# Editing a nanobody against a Fictibacillus dehydratase subunit

The target was the dehydratase medium subunit from Fictibacillus.

Target sequence: MDDHKAVFVPIISQKVSSSISLKEMCAGLEEEGVPYRISAEPQEHSSSLPISILIKGNQFMIFHEKLPEGQSYLNGTAGLERWGGKNAARLVKGLPLCLE

Starting nanobody, numbered sequentially along its chain: QVQLQESGGGLVQAGGSLRLSCTTSGFTSSGTLKSWFRQAPGEEREFVGAIGRRSDDTDYADSVEGRFTISRDNAKNTFYLQMNSLKTEDTAVYYCARIYHKRDDSGTLNLLLVWGQGTQVTVSS

Backbone model:
């Protein structure tokens, strides 16, 4: 059983005109020690973790699998990428969000 | 309600130093991320550095690491950017920013940066 091979936060980033910095987003995840993988398109069943990140336009959206389809847990804009990555990782770890 | 105002910009010679201040009001907590950005003519706004809840919880862009330092004085609702060893490429409008969050009707938490109006820094050779 290969469940632990799929332990990462998917970051879906279509390379069509986006002001969201992947470098900063990834830095936030790295600060919290949570692995991630970047792809241009969603991959079904690619990760065992309940958290994913979508980068689209001037926003990033953090999804939790327990929420209704299409509803994000957390949205952010350009300038908040590192904070976004940090909080995605904290959601994975069950830690309180760093909002304040 | 929430407001940020930068001060301390100006003209300085290369190799010199300058300290920017950002005075904030209307925030309910002192623990939110405080950050500096800059924008040079014809370029996109870029991250300079940030300081979190703890004073040693700092992060800087590679281009300024070792030269710039962020600090804060919570009693004065002010945070600072100390800029040393300035280079002509540091010329830009500098903006301070703080995190503001808002939960919408659907329950989604929206994180926003609240920005100051900017202060010009010009580094002459």
């Amino acid at each position: 059983m290969d469940d632990h091979k799929a332990v990462f936060v998917p970051i879906i980033s279509q390379k069509v005109s986006s002001s969201i910095s992947l470098k900063e987003m990834c830095a936030g995840l790295e600060e919290e020690g949570v692995p991630y993988r970047i792809s241009a398109e969603p991959q079904e069943h690619s990760s065992s973790l309940p958290i994913s990140i979508l980068i689209k336009g001037n926003q990033f959206m953090i999804f939790h699998e327990k929420l209704p389809e299409g509803q994000s847990y957390l949205n952010g804009t350009a300038g908040l990428e590192r904070w976004g990555g940090k909080n995605a990782a904290r959601l994975v770890k069950g830690l309180p969000l760093c909002l304040e | 309600q929430v407001q940020l105002q930068e001060s301390g910009g100006g003209l300085v010679q290369a190799g010199g130093s300058l300290r920017l201040s950002c005075t904030t009001s209307g925030f309910t907590s002192s623990g939110t991320l405080k950050s500096w950005f800059r924008q040079a003519p014809g370029e996109e706004r870029e991250f300079v550095g940030a300081i979190g809840r703890r004073s040693d919880d700092t992060d800087y862009a590679d281009s300024v690491e070792g030269r710039f330092t962020i600090s804060r004085d919570n009693a004065k609702n002010t945070f600072y950017l100390q800029m040393n060893s300035l280079k002509t490429e540091d010329t830009a409008v500098y903006y301070c920013a703080r995190i503001y969050h808002k939960r919408d009707d659907s329950g989604t938490l929206n994180l926003l940066l609240v920005w100051g109006q900017g202060t010009q820094v010009t580094v002459s050779s």

Every structure and every verdict on binding here was computed, not measured.

Step 1. Introducing L33D was predicted to lower binding to the target. In the starting binder, L33 of CDR1 rested against target W83. The variant could not be placed reliably, but a charged carboxylate is plausibly a poor substitute for leucine beside an indole ring. The start remained the running best.

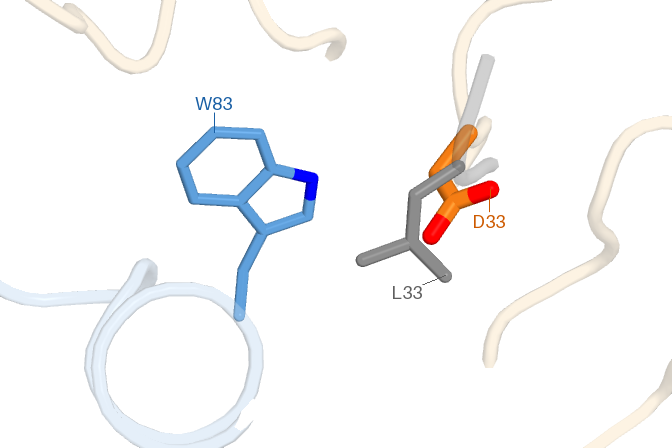
Binder edit L33D beside target W83, with the old side chain in gray, the new one in orange and the target in blue. The close-ups each come from a single predicted structure, whose polar contacts are dashed; the discussion ignores those that don't recur across predictions.

Step 2. I99W+L109R likely made a poorer binder than the running best and was dropped. In CDR3, I99 had touched target L80, while L109 lay against target L74 and L99 and formed backbone hydrogen bonds with target Y73 and N75. No dependable pose emerged. A charge among leucines or an oversized ring could each have been responsible.

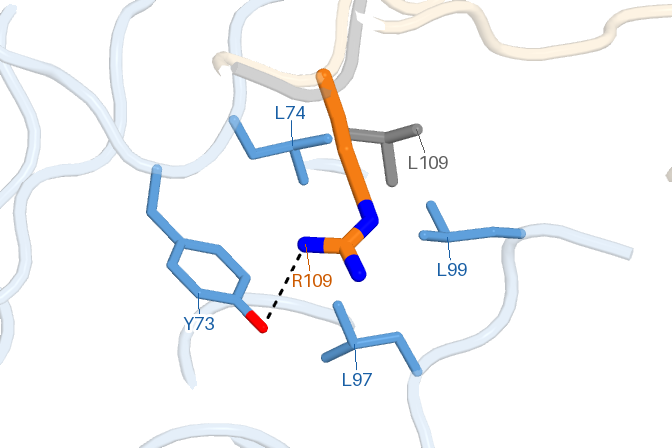
L109R with target Y73, L74, L97 and L99.

Step 3. By the model's reckoning, the G31V+I99F variant was about as good a binder as the running best. Binder position 31 in CDR1 only grazed target E100, as either glycine or valine. F99 kept the contact with target L80 and also reached target W83 and L99. The wider contact brought no net benefit, and neither edit was kept.

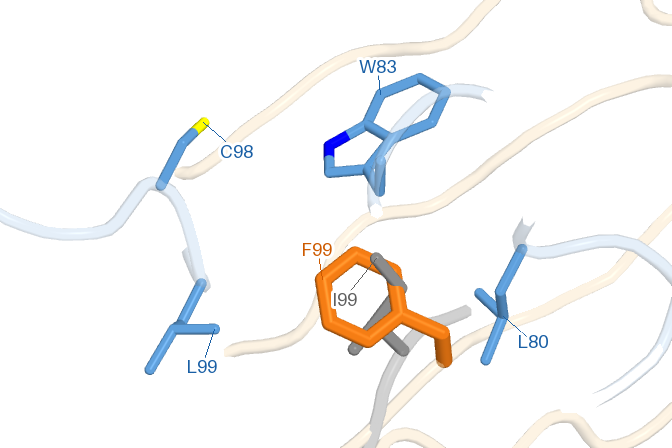
I99F with target L80, W83, C98 and L99.

Step 4. Introducing H101T was expected to leave binding intact. H101 in CDR3 had leaned on target L99. The threonine variant's placement was uncertain, so the contacts could not explain why it was tolerated. The running best kept histidine.

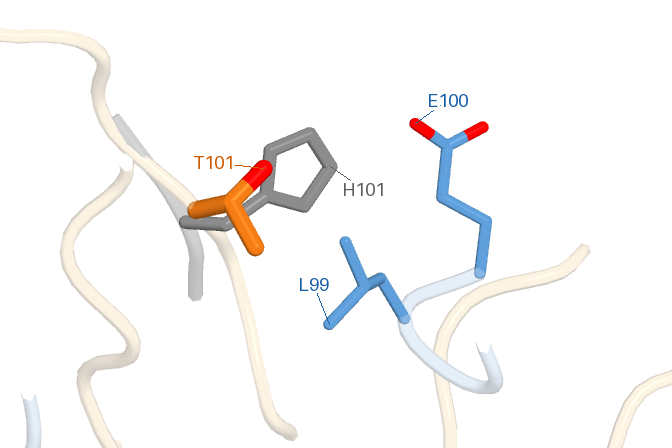
H101T with target L99 and E100.

Step 5. With T108I, the binder was predicted to be poorer than the running best. T108 in CDR3 had hydrogen-bonded to the backbone of target S72 while touching that residue and target L74. Isoleucine is similarly branched but has no hydroxyl, which suggested that the bond mattered, although there was no trustworthy pose to confirm it. Threonine stayed.

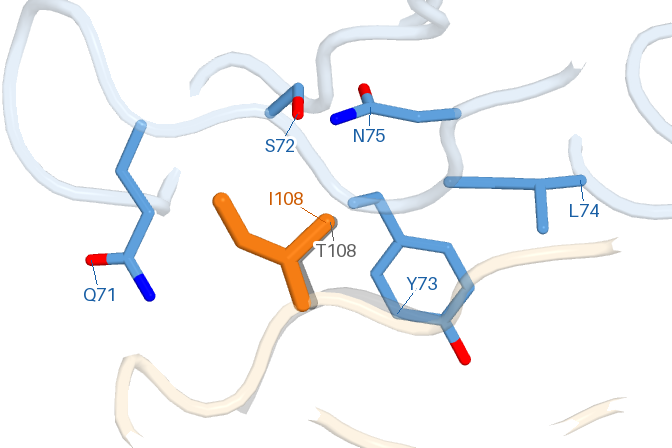
T108I with target Q71 through N75.

Step 6. The model rated the H101F variant a weaker binder than the running best, and it was set aside. Phenylalanine might seem a natural partner for target L99, which H101 had touched, but it is larger and lacks histidine's polar nitrogens. With the variant's position unresolved, either difference remained a possible cause.

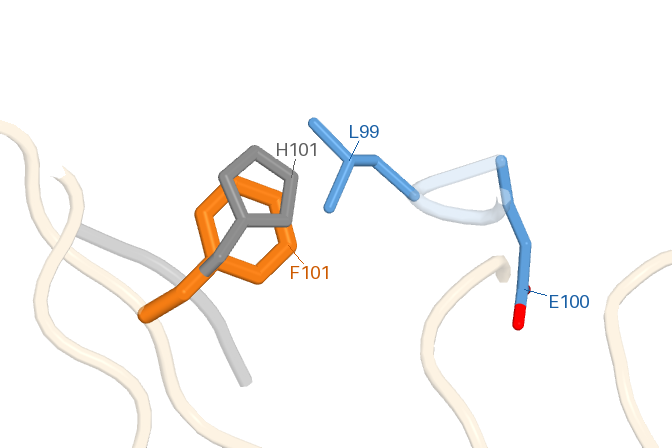
H101F with target L99 and E100.

Step 7. Introducing G31R+G52I was predicted to raise binding greatly. R31, like the glycine before it, only brushed target E100, though its positive charge may have suited that acidic neighbor. In CDR2, G52 had made no steady contact, whereas I52 met target C98. This step could not divide the credit, and both edits entered the new running best.

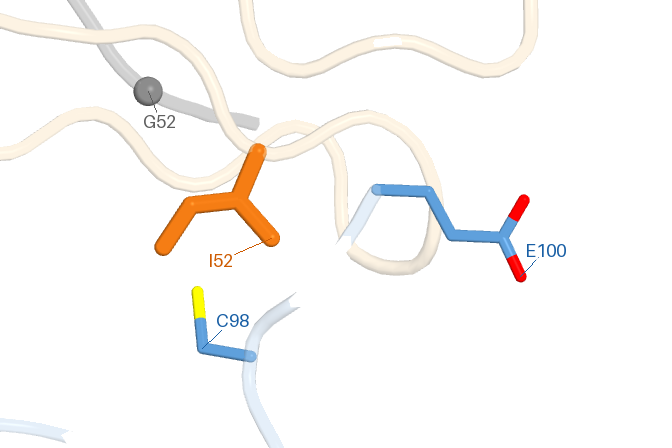
G52I with target C98 and E100.

Step 8. T32H+N110H gave what was predicted to be a poorer binder than the running best. In CDR1, T32 had skimmed target E100, and H32 skimmed target L99 as well. In CDR3, H110 turned a faint contact with target N75 into firmer packing. However, binder T108 lost its packing with target L74, and framework W115 lost target G79. Those losses may have outweighed the gain, and the pair was discarded.

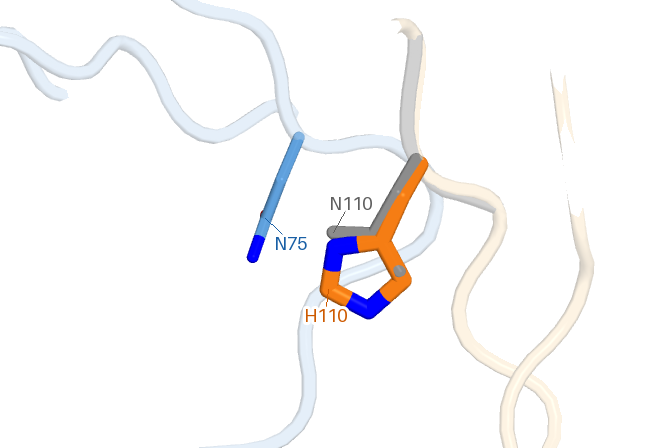
N110H with target N75.

Step 9. By the model's reckoning, the R53N+T108Y variant was a far weaker binder than the running best. R53 in CDR2 had shared a backbone hydrogen bond with target E100. Binder T108 had bonded to the backbone of target S72 and nestled against target S72, L74 and N75. The variant had no convincing pose, so either site could have been disrupted. Neither edit went forward.

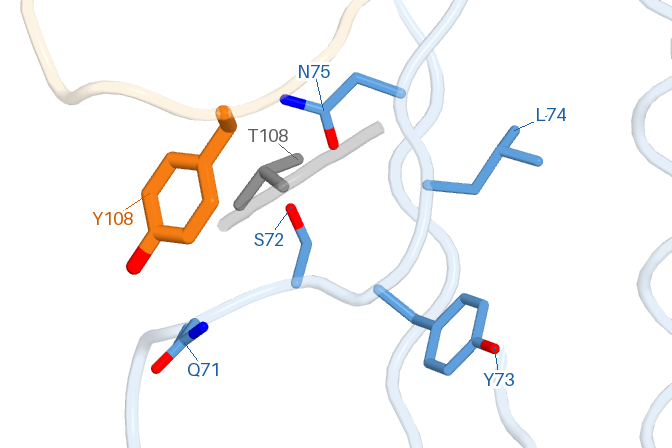
T108Y with target Q71 through N75, the variant overlaid on the earlier design's pose.

Step 10. Introducing G107N+L111S in CDR3 was expected to lower binding, and the pair was not kept. N107 gave up glycine's light touch on target Q71. S111 retained the backbone bond to target N75, added another to target T77 and met target W83, but lost leucine's packing against target L74 and L80. Elsewhere, binder H101 and N110 gained contacts while L33 and A50 lost some. The new bonds may not have repaid the lost hydrophobic packing.

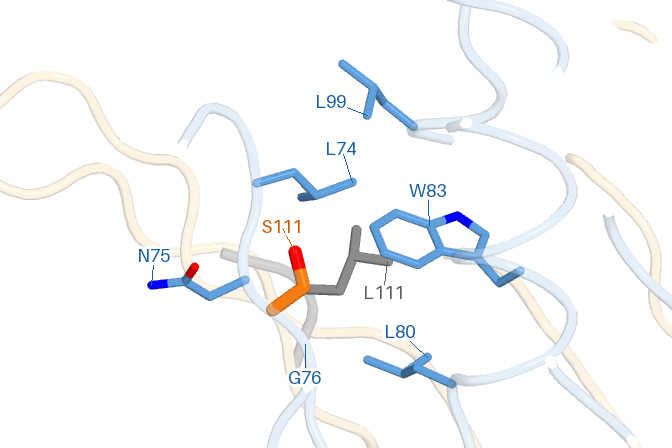
L111S with target L74, N75, G76, L80, W83 and L99.

Step 11. T108Y alone was predicted to make a far poorer binder than the running best and was rejected. No reliable pose was found, but tyrosine's long ring probably could not reproduce threonine's close fit and hydrogen bond at target S72. This edit was enough to account for the large drop in step 9, leaving the effect of R53N unknown.

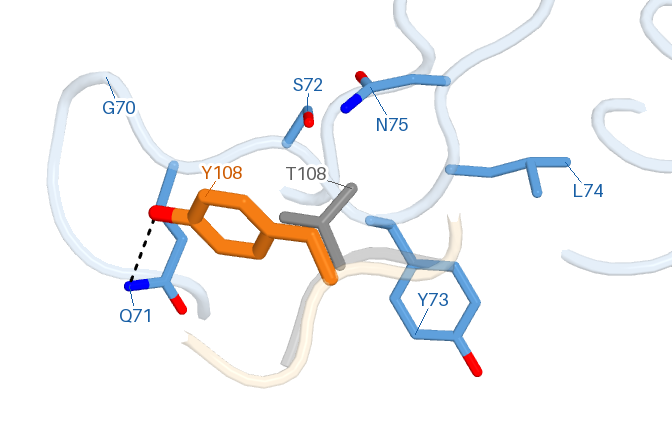
T108Y with target G70 through N75.

Step 12. The model rated the L113V variant a stronger binder than the running best. L113 in CDR3 had covered target G79 and L80, and valine kept only the L80 contact. Binder R53 gained a salt bridge to target E100, although binder L111 lost target L80 and framework E46 approached the like-charged target E24. The smaller side chain may have let the binder settle more favorably. L113V joined G31R+G52I in the running best.

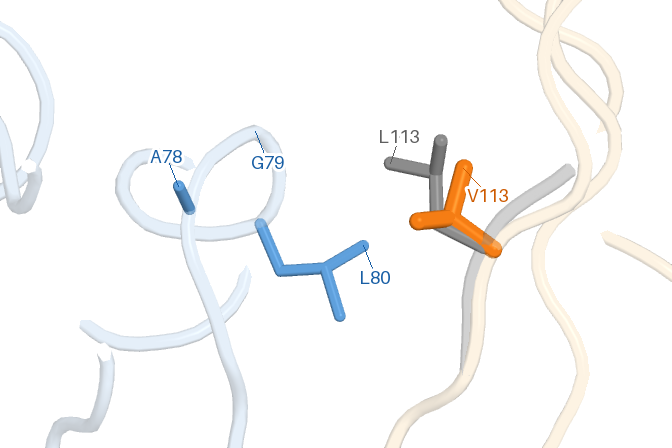
L113V with target A78, G79 and L80.

Step 13. Introducing H101L was predicted to lower binding sharply. Leucine still lay against target L99 but could not make histidine's hydrogen bond to that residue's backbone. Binder L33 also lost its packing with target E100, and binder R53 its backbone bond there. New packing by binder L109 and L111 did not compensate, suggesting that H101 helped secure the target's C-terminal end. Histidine was retained.

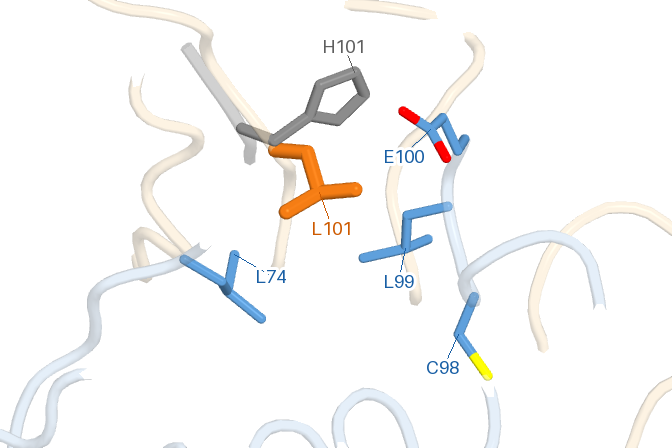
H101L with target L74, C98, L99 and E100.

Step 14. D59H+L112P made a far poorer binder than the running best in the prediction, and was dropped. D59 in CDR2 had formed a salt bridge with target K86 despite lying near target E31, while L112 in CDR3 had scarcely reached target L80. The variant could not be positioned with confidence. Losing the salt bridge and constraining the loop with proline were both plausible causes.

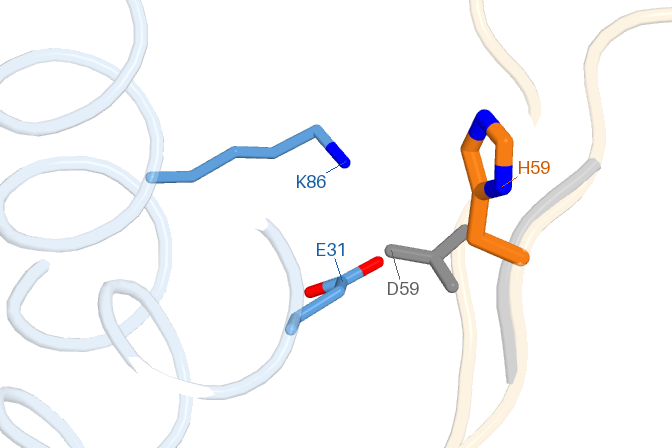
D59H with target E31 and K86, the variant overlaid on the earlier design's pose.

Step 15. By the model's reckoning, the L33N+I99P variant was a much weaker binder than the running best. N33 stayed against target W83 and E100 and added hydrogen bonds to the latter, but lost target L99. P99 traded target L80 and W83 for E100. Among other shifts, framework F47 left target W83 and binder R53 lost its backbone bond. Added polar contacts apparently could not replace the nonpolar ones, and neither edit was kept.

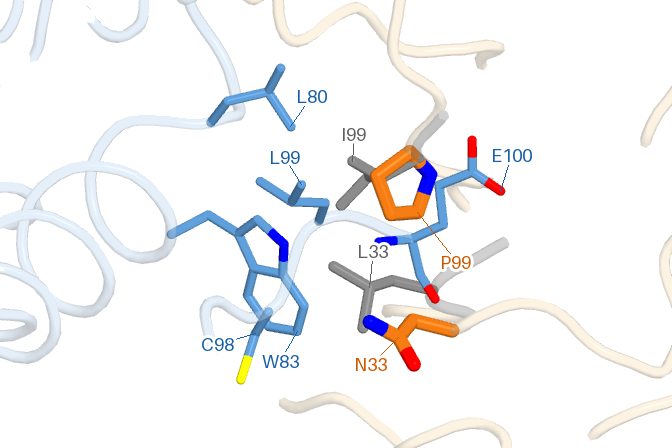
L33N+I99P with target L80, W83, C98, L99 and E100.

Step 16. Introducing V113T was expected to lower binding. Binder V113 had sat firmly against target L80, whereas threonine only grazed it. The two side chains have similar shapes, so exchanging a methyl for a hydroxyl probably cost hydrophobic contact. Binder E46 no longer lay near target E24, but any relief of repulsion was insufficient. Valine stayed.

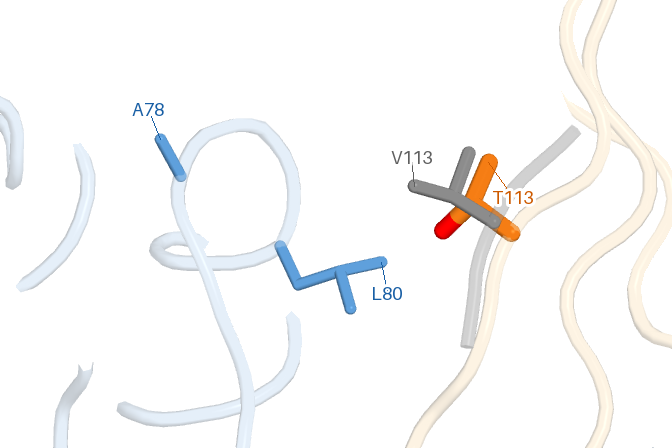
V113T with target A78 and L80.

Step 17. I52G was predicted to give a better binder than the running best. Restoring glycine removed the packing with target C98 and left a faint touch on target E100. Meanwhile, binder S35 and F37 gained contact with target W83, and binder D59 formed a salt bridge with target R82. Binder E44 lost its hydrogen bond to target S21, and binder E46 moved away from target E24. The reversion was adopted. It pointed to G31R as the source of the gain in step 7, although L113V had since changed the background.

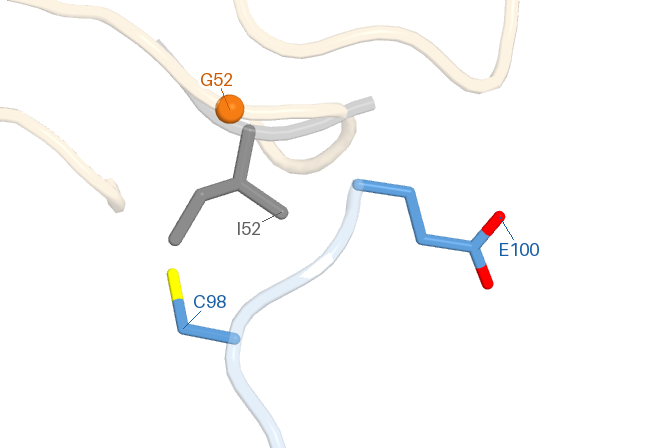
I52G with target C98 and E100.

Step 18. The model rated the N110H variant about as good a binder as the running best, and it was not adopted. Histidine pressed against target N75, which asparagine had only brushed, to no evident advantage. This made T32H the likelier cause of the decline in step 8, though that step began from a different design.

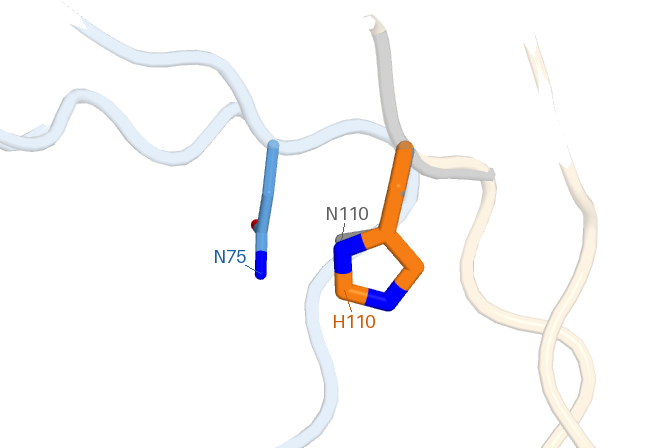
N110H with target N75.

Step 19. Introducing S106E was predicted to leave binding intact. This CDR3 position hydrogen-bonded to target Q71 through the backbone both before and after, which probably explained its tolerance of a new side chain. Binder R31 lost its salt bridge with target E100 without a clear net penalty. Serine was kept.

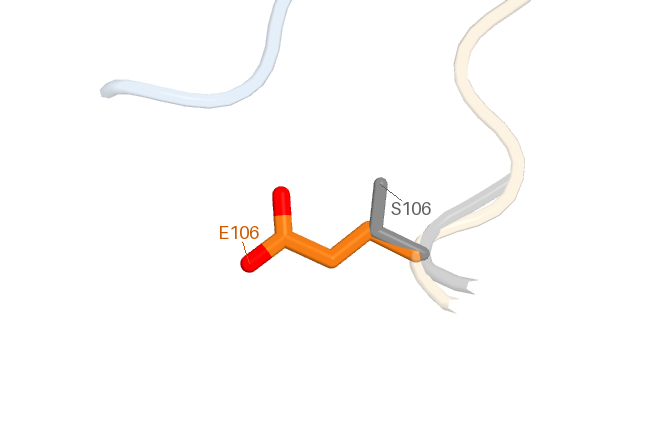
S106E, with no target residue near enough to be drawn.

The overall best was the design from step 17, which differed from the start by G31R+L113V. It was predicted to bind far better than the start, and its interface was modelled with confidence.

Final sequence: QVQLQESGGGLVQAGGSLRLSCTTSGFTSSRTLKSWFRQAPGEEREFVGAIGRRSDDTDYADSVEGRFTISRDNAKNTFYLQMNSLKTEDTAVYYCARIYHKRDDSGTLNLLVVWGQGTQVTVSS

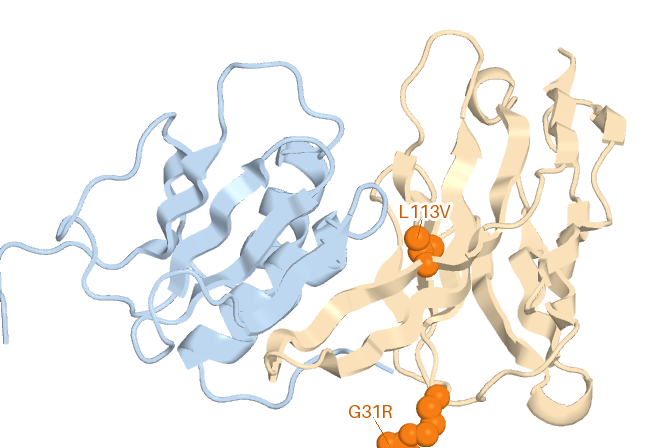
The final complex, with the target in pale blue, the binder in pale orange and the G31R+L113V side chains as orange spheres.

The predictions favored a binder whose CDR3 paired with the target strand from Y73 to N75 through the backbones of L109 and L111, with both leucines covering target L74. Alongside them, binder position 108 was best served by threonine, small and able to hydrogen-bond to target S72. The target's hydrophobic L80, W83 and L99 were met by binder L33, I99 and V113, supported by F37 and F47. At position 113, valine was preferred to both the longer leucine and the more polar threonine.

Around that core, the predictions favored well-placed polar groups: binder H101 bonding to the backbone of target L99, binder R31 and the R53 backbone beside target E100, and binder D59 near target R82. The case for those last three side chains was less direct, since they were edited only in pairs. Glycine was preferred to isoleucine at binder position 52, while positions 106 and 110 tolerated the single edits tried. The changes to avoid in the binder were charged or polar replacements in the hydrophobic core, isoleucine or tyrosine at 108, and leucine or phenylalanine at 101, where polar threonine was tolerated.